A tryptophan on one strand of the target marked the site, with a histidine two places along and arginine-rich loops nearby. The target was a RelE/ParE family toxin from a type II toxin-antitoxin system of the Terrabacteria group, possibly a single domain of it, and the binder was a nanobody.

Target sequence: MRRVSFCEEARAEFDEALAFYTAERVSLGEAFVAAVESATQRAQRHPESAPVIRGRVRWMHVERFPFSVFYSLVDDSIRVLAVAHERRRPFYWFSRR

Starting nanobody: QVQLQESGGGLVQAGGSLRLSCKASGIIFRNVQTTWYRQAPGKERELVALINLGGQTGTVDSVKGRFTISRDNVQNTVYLEMNNLKPEDTAVYYCNAIDFRRSKQYWGQGTQVTVSS

Here is the predicted structure of the unmutated complex.
């Protein structure tokens, strides 16, 4: 099973969104976590089926939430570069590693 | 059925301008993220410009200031305005639409842009 790691900025984005949804309702925060995990698991199983945005960076939609996970493949690992709200400025995460 | 059709490509001299259009059937561009990609001979397909659901746009550095992506929600059409064209802009240009909620991606057939010296 491929490992998943988050860059610092992506972890911060995840934590911020989680806090936002949890403040609305704990079960909504739990659903957000599950949806992000599902997106990363789909990326692990079919890493090359997802659309390429730039270079080796691909994305997976976070189901039922207005977010996408942007990731790159590094050897046998998934590196999450962004947990991005769909209305954020395009390419704001391009410098991340 | 979702179909994307690019048009507006052609042969142009360096320094010239072209406007590419992408028309859609079966989807509404306001509900999807639209991206222009290009592929030069012997090269990998590369992202050029993107417009998101909120109407925010972005371009890659190599075309920044020269290319502009826009969306006309009434005509259900996405455009790529290309100015100050250079020979290295020669490629087949593809329209791409991503429906995030359905996890679907659609491609057009592409339109050739050739920039001569």
């Amino acid at each position: 099973m491929r490992r998943v790691s988050f860059c610092e900025e992506a972890r911060a984005e995840f934590d911020e969104a989680l806090a936002f949804y949890t403040a609305e309702r704990v079960s909504l925060g739990e659903a957000f976590v599950a949806a992000v995990e599902s997106a990363t698991q789909r990326a692990q199983r079919h890493p090359e089926s997802a659309p390429v945005i730039r270079g080796r960076v691909r994305w997976m939609h976070v189901e039922r939430f207005p977010f996408s996970v942007f990731y790159s493949l590094v050897d046998d690992s998934i590196r999450v570069l962004a947990v991005a709200h769909e209305r954020r400025r395009p390419f704001y995460w391009f410098s991340r590693r | 059925q979702v179909q994307l059709q690019e048009s507006g490509g052609g042969l142009v001299q360096a320094g010239g301008s072209l406007r590419l259009s992408c028309k859609a059937s079966g989807i509404i561009f306001r509900n999807v993220q639209t991206t222009w990609y290009r592929q030069a001979p012997g090269k990998e397909r590369e992202l050029v410009a993107l417009i998101n659901l909120g109407g925010q746009t972005g371009t890659v550095d190599s075309v920044k200031g020269r290319f502009t992506i826009s969306r006309d929600n009434v005509q259900n059409t996405v455009y790529l305005e290309m100015n100050n064209l250079k020979p290295e802009d020669t490629a087949v240009y593809y329209c791409n639409a991503i429906d995030f909620r359905r996890s679907k991606q659609y491609w057009g057939q592409g339109t050739q842009v050739t920039v001569s010296s």

All structures and effects on binding here came from prediction, not from laboratory tests. Numbering ran sequentially along each chain rather than by an antibody scheme. The starting nanobody, which the model could not place confidently on the target, served as the current lead until a variant bettered it.

Gly58→Ser, in CDR2, was examined first, and predicted binding was diminished by it. Neither version had a reliable pose, so there were no contacts to explain the drop.

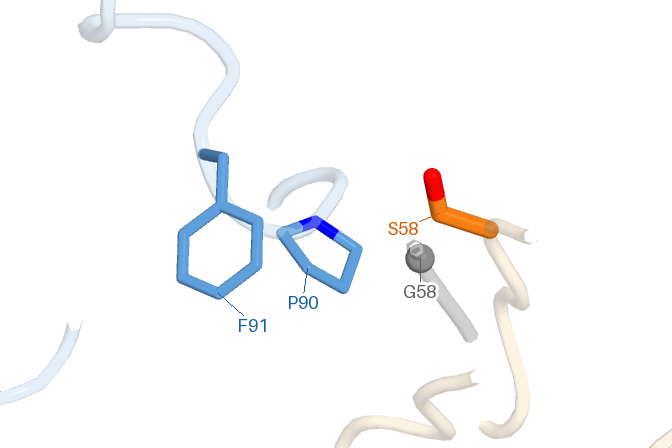
Gly58→Ser near the target's Pro90 and Phe91, with the old side chain gray, the new one orange and target residues blue. Each close-up shows one of several predicted models, with close polar atoms joined by dashes; the discussion ignores those that don't recur across predictions.

When it came to Ile98→Tyr, in CDR3, predicted binding got better. The nanobody now settled into a pose, with Tyr98 against the target's His61. A flat aromatic ring probably suited the histidine better than branched isoleucine had. This variant became the current lead.

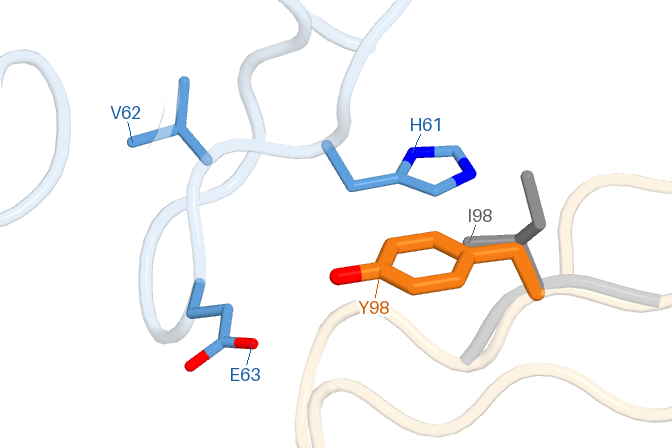
Ile98→Tyr with the target's His61, Val62 and Glu63, the old binder laid onto the new pose.

Modelled binding after Thr35→Asp, in CDR1, was far weaker. Thr35 had only grazed the target's Trp59, yet with aspartate the pose became uncertain. A charge beside that large hydrophobic ring may have been costly to shield from water.

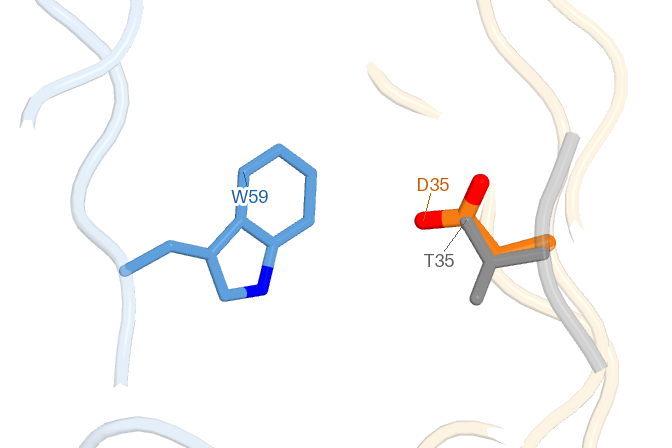
Thr35→Asp beside the target's Trp59.

Where Tyr98→Trp was made, predicted affinity slipped. Tyr98 had rested on the target's His61, whereas tryptophan left no dependable pose. Being aromatic was apparently not enough, and the double ring may have been too large.

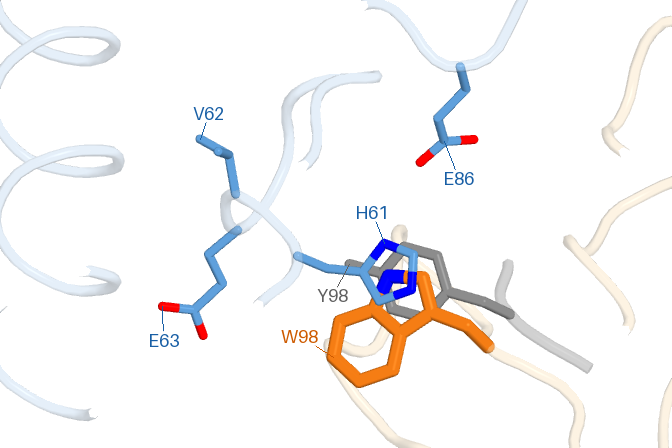
Tyr98→Trp with the target's His61, Val62, Glu63 and Glu86.

Phe100→Trp, in CDR3, was examined next, and computed binding was enhanced by it. Phe100 had lain against the target's Pro66, Phe67 and Glu86. Trp100 instead covered Arg64, Phe65 and Pro66 and made a backbone-to-backbone hydrogen bond with Arg64, so the broader ring seemed to fit this loop well. Elsewhere, the binder's Leu47 reached the target's Trp59, and its Asn52 packed on the target's Arg87 and bonded to that backbone, while its Leu53 left the target's Glu86. The edit was carried forward.

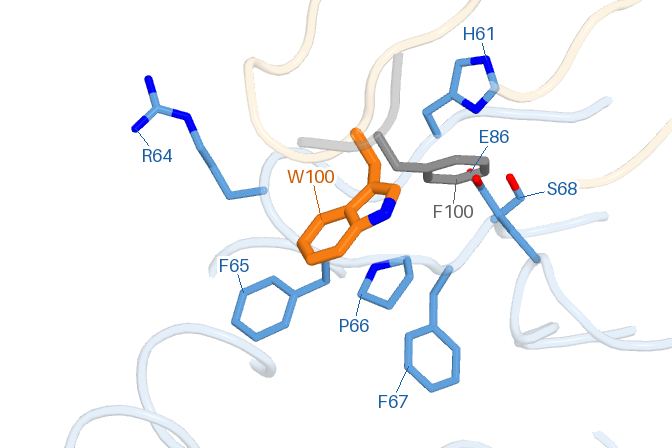
Phe100→Trp among the target's His61, Arg64 to Ser68, and Glu86.

With Leu53→Tyr, in CDR2, predicted binding got much worse. Leu53 had leaned on the target's Arg87, and with tyrosine the model lost confidence in the pose. The longer, stiffer side chain may have lacked room there.

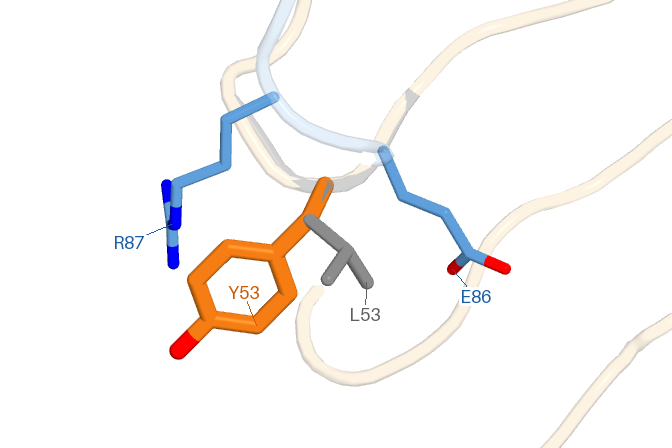
Leu53→Tyr by the target's Glu86 and Arg87, the variant laid onto the earlier design's pose.

Predicted binding after Gln33→Arg, in CDR1, was about the same. Arginine kept glutamine's packing on the target's Trp59 and added a hydrogen bond to His61 and a salt bridge with Glu86. However, the binder's Glu44 came away from the target's Val52, and Trp100 lost its backbone bond. Gains and losses may have cancelled, and the current lead stood.

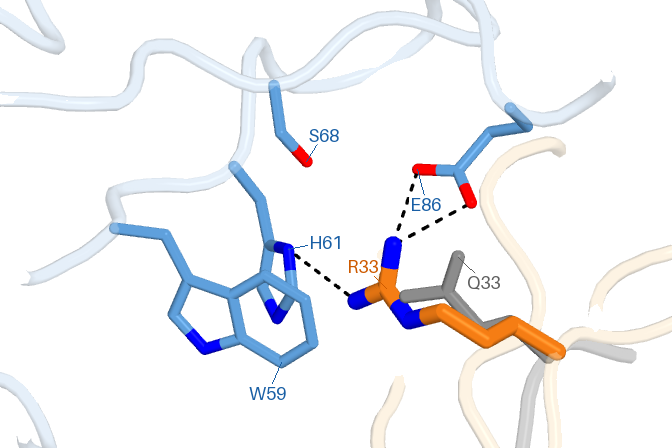
Gln33→Arg with the target's Trp59, His61, Ser68 and Glu86.

Where Asn52→Asp/Gln105→Ser was made, modelled affinity fell steeply. In CDR2, Asn52 had hydrogen-bonded to the backbone of the target's Arg87 and Arg88 and packed on Arg87 and Pro90. In CDR3, Gln105 had touched the target's His61. No trustworthy pose remained. Aspartate cannot donate hydrogen bonds as an amide does, which might have mattered, but the two edits were not separated.

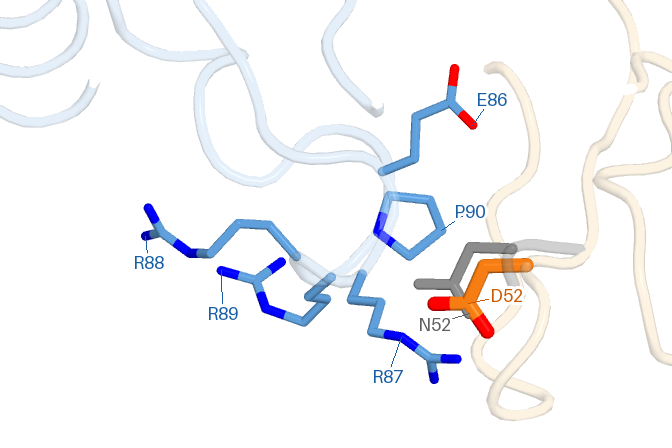
Asn52→Asp along the target's Glu86 to Pro90, the variant laid onto the earlier design's pose.

Ser103→His, in CDR3, was examined, and predicted binding was greatly diminished by it. Ser103 had nestled against the target's Glu63 and hydrogen-bonded to the backbone of Arg64. Histidine left the nanobody without a clear placement, perhaps because a ring could not sit so close to the loop.

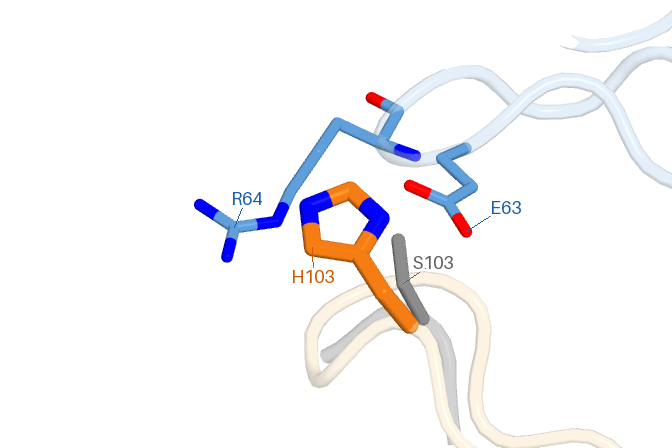
Ser103→His by the target's Glu63 and Arg64, the variant laid onto the earlier design's pose.

When it came to Gln105→Tyr, computed binding got worse. Both side chains packed on the target's His61, so the contacts did not account for the difference.

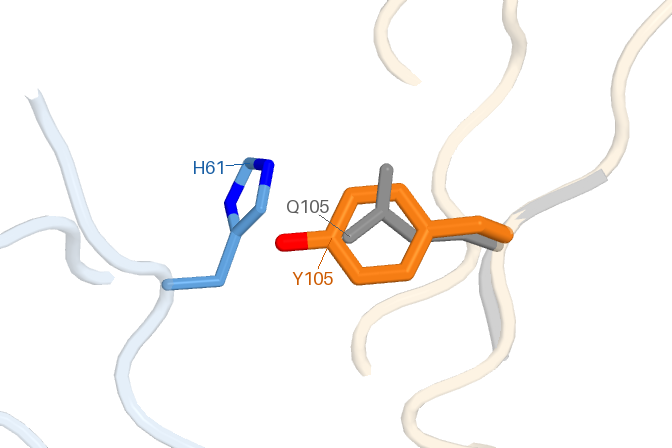
Gln105→Tyr next to the target's His61.

Predicted binding after Gln33→Arg/Gln105→Asp was stronger. Arg33 again lay on the target's Trp59 and paired with Glu86, now hydrogen-bonding to both His61 and Ser68. Asp105 replaced glutamine's simple packing on that histidine with a hydrogen bond. The binder's Leu53 regained the target's Glu86, while the Glu44 packing and Trp100 backbone bond were lost as before. Since Arg33 alone had changed little, aspartate appeared to make the difference, at least with arginine present. Both edits entered the current lead.

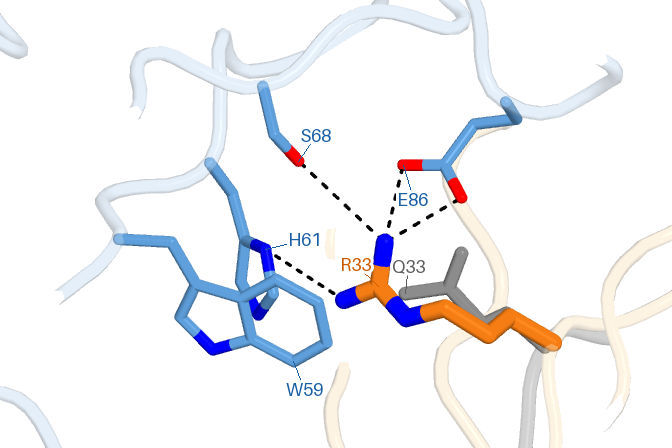
Gln33→Arg facing the target's Trp59, His61, Ser68 and Glu86.

Where Arg33→Gln/Trp100→Pro was made, predicted affinity dropped sharply. The pair removed arginine's polar network and the ring covering the target's Arg64 to Pro66, and no firm pose survived. Glutamine had been tolerated in earlier designs, casting suspicion on proline, which also constrains the backbone, but neither edit was tested alone on this lead.

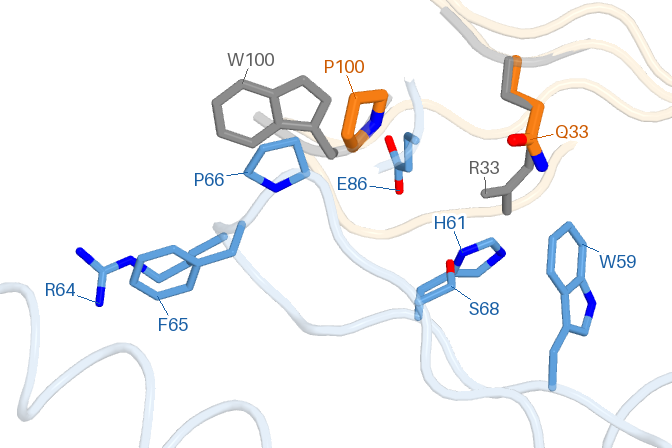
Arg33→Gln/Trp100→Pro with the target's Trp59, His61, Arg64 to Pro66, Ser68 and Glu86.

Gly58→Ser/Asp105→Ala was examined, and modelled binding was much diminished by it. Ser58 packed on the target's Pro90 and Phe91, which glycine had only brushed, but Ala105 gave up the bond to His61 and found no lasting contact. Three framework contacts also went: the binder's Tyr37 with the target's Pro51, its Glu44 with the target's Arg58, and its Leu47 with the backbone of the target's Val52. Either edit could have contributed, as Ser58 had also fared poorly alone.

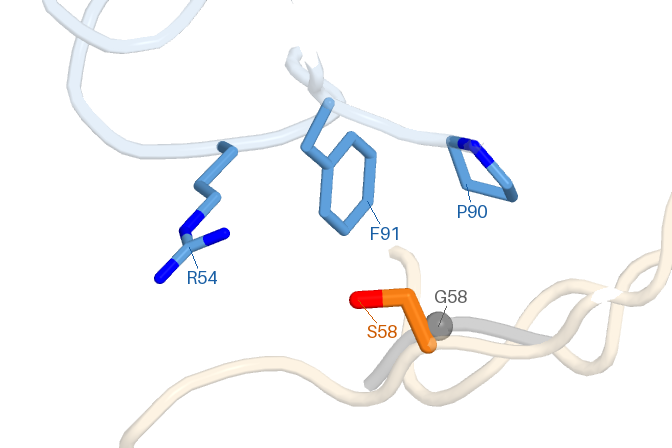
Gly58→Ser with the target's Arg54, Pro90 and Phe91.

With Arg33→Tyr/Ser103→Ala, predicted binding got worse. Tyr33 packed on the target's Trp59 and Glu86 without arginine's salt bridge or hydrogen bonds. Ala103 still touched the target's Glu63 but had no hydroxyl for the Arg64 backbone. Trp100 recovered its backbone bond, while the binder's Leu47 and Asp105 lost their hydrogen bonds and its Leu53 left the target's Arg87. Packing seemed a poor substitute for the polar links, though the blame could not be divided.

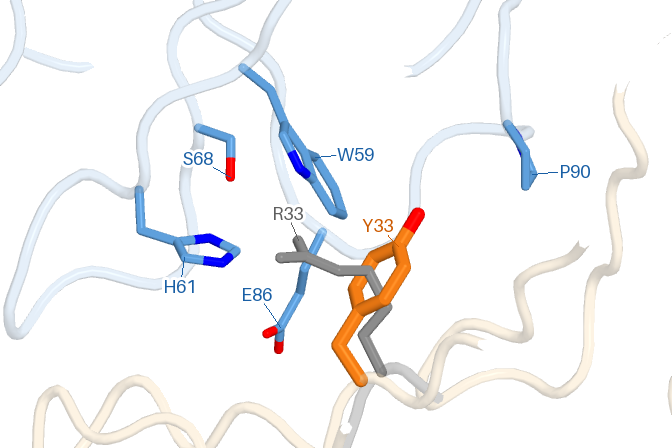
Arg33→Tyr with the target's Trp59, His61, Ser68, Glu86 and Pro90.

Computed binding after Arg33→His/Asn52→Asp was far weaker, and the pose could no longer be trusted. Histidine, shorter and mostly uncharged, was unlikely to reproduce arginine's salt bridge with the target's Glu86. Aspartate again removed the amide that had bonded to the backbone of the target's Arg87 and Arg88. Both variants containing Asp52 lost their pose, but each carried a second edit.

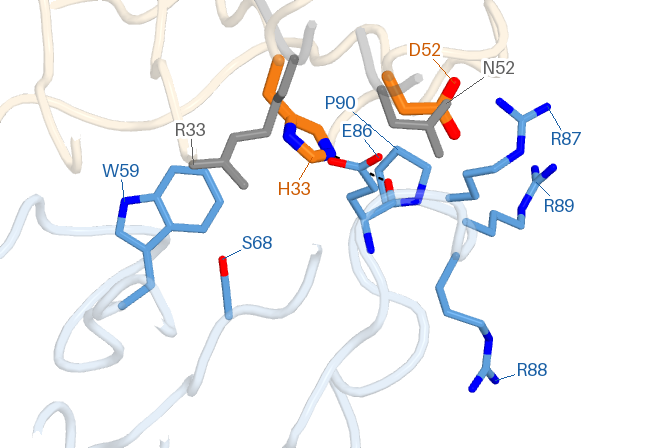
Arg33→His/Asn52→Asp with the target's Trp59, Ser68 and Glu86 to Pro90.

Where Gln56→His/Tyr98→Leu was made, predicted affinity slipped. Both positions kept their partners, His56 in CDR2 on the target's Arg89 and Leu98 on its His61. The binder's Asn52 gained a bond to the backbone of the target's Glu86. However, Arg33 lost its bond to the target's His61, Leu47 its backbone bond, and Leu53 its packing on the target's Glu86. The effect may have been indirect and could not be pinned on either edit.

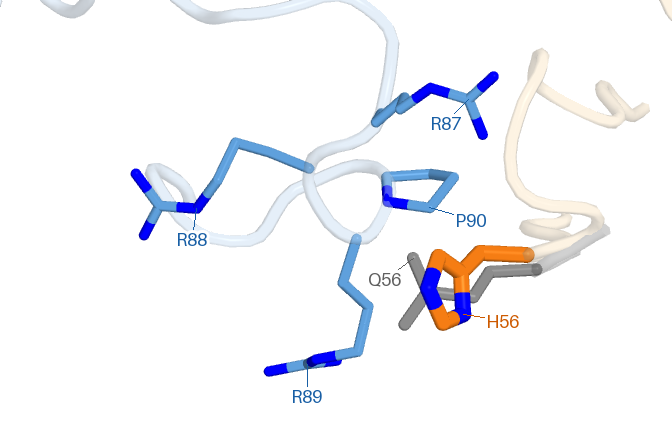
Gln56→His beside the target's Arg87 to Pro90.

Trp100→Phe/Asp105→Gln was examined, and predicted binding was strongly diminished by it. Phe100 kept the target's Phe65 and Pro66 and bonded to the Arg64 backbone, but no longer packed on Arg64. Gln105 touched the target's His61 without a hydrogen bond. Packing on the target's Glu86 passed from the binder's Leu53 to its Arg33. Undoing both edits together hurt, consistent with their earlier gains.

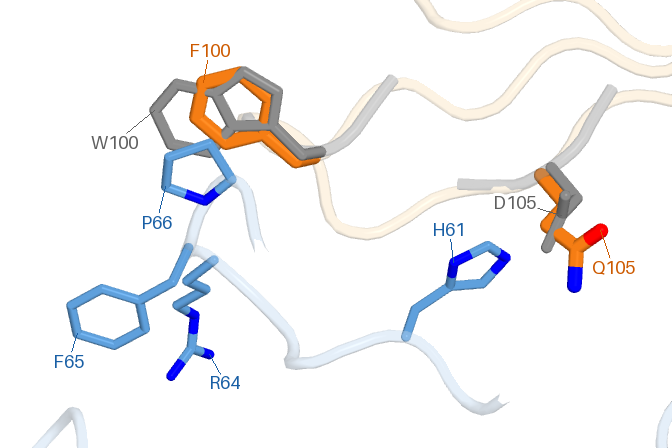
Trp100→Phe/Asp105→Gln with the target's His61 and Arg64 to Pro66.

When it came to Gly54→Ala/Thr57→Leu, both in CDR2, modelled binding got better. Ala54 packed on the target's Arg87, which glycine had scarcely reached, while Leu57, like threonine, only skimmed Pro90. The binder's Asn52 and Leu53 both stopped packing on that arginine, the former gaining the target's Pro90 and the latter a backbone-to-backbone bond with its Glu86. The loop seemed to have reseated, though neither edit could take sole credit. Both were kept.

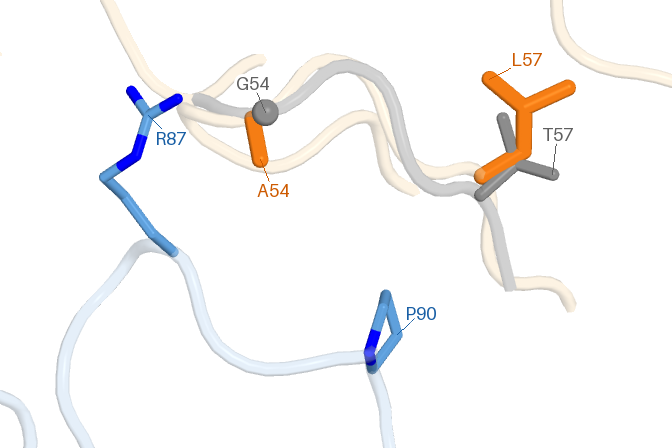
Gly54→Ala/Thr57→Leu with the target's Arg87 and Pro90.

That variant was the best overall, carrying Gln33→Arg/Gly54→Ala/Thr57→Leu/Ile98→Tyr/Phe100→Trp/Gln105→Asp. It had a confidently modelled interface and far better predicted binding than the start.

Final nanobody: QVQLQESGGGLVQAGGSLRLSCKASGIIFRNVRTTWYRQAPGKERELVALINLAGQLGTVDSVKGRFTISRDNVQNTVYLEMNNLKPEDTAVYYCNAYDWRRSKDYWGQGTQVTVSS

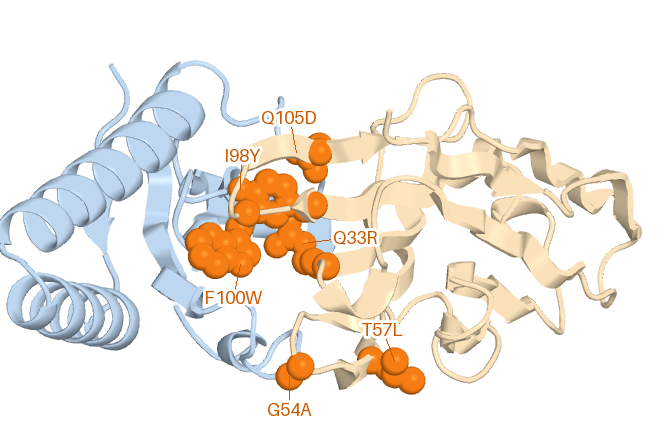
The whole final complex, with the target pale blue, the binder pale orange and side chains that differ from the start as orange spheres.

The predictions favored a binder that surrounded the target's His61 with Tyr98 for packing and Asp105 for hydrogen bonding. Alongside them, the long, positive Arg33 lay on the target's Trp59 and reached His61, Ser68 and Glu86, although it brought no gain alone. The target's Glu63 to Pro66 loop suited a broad ring at binder position 100 and a small hydroxyl at 103, with the binder's Arg101 adding a backbone hydrogen bond.

Along the target's Glu86 to Phe91 loop, the favored CDR2 offered a neutral amide at 52 and modest aliphatic side chains at 50, 53 and 54, with Gln56 against the target's Arg89. The framework also took part, though it was never edited. Its Tyr37 and Leu47 met the target's Pro51 to Ile53 and Trp59, while its Glu44 and Asp61 formed salt bridges with the target's Arg58 and Arg54, respectively.

The predictions argued against aspartate at binder position 35, serine at 58, tryptophan at 98, and the rings tried at 53, 103 and 105. Asp52 and Pro100 were also suspect, though seen only in pairs. Added contacts did not guarantee better predicted binding, particularly when others were lost elsewhere.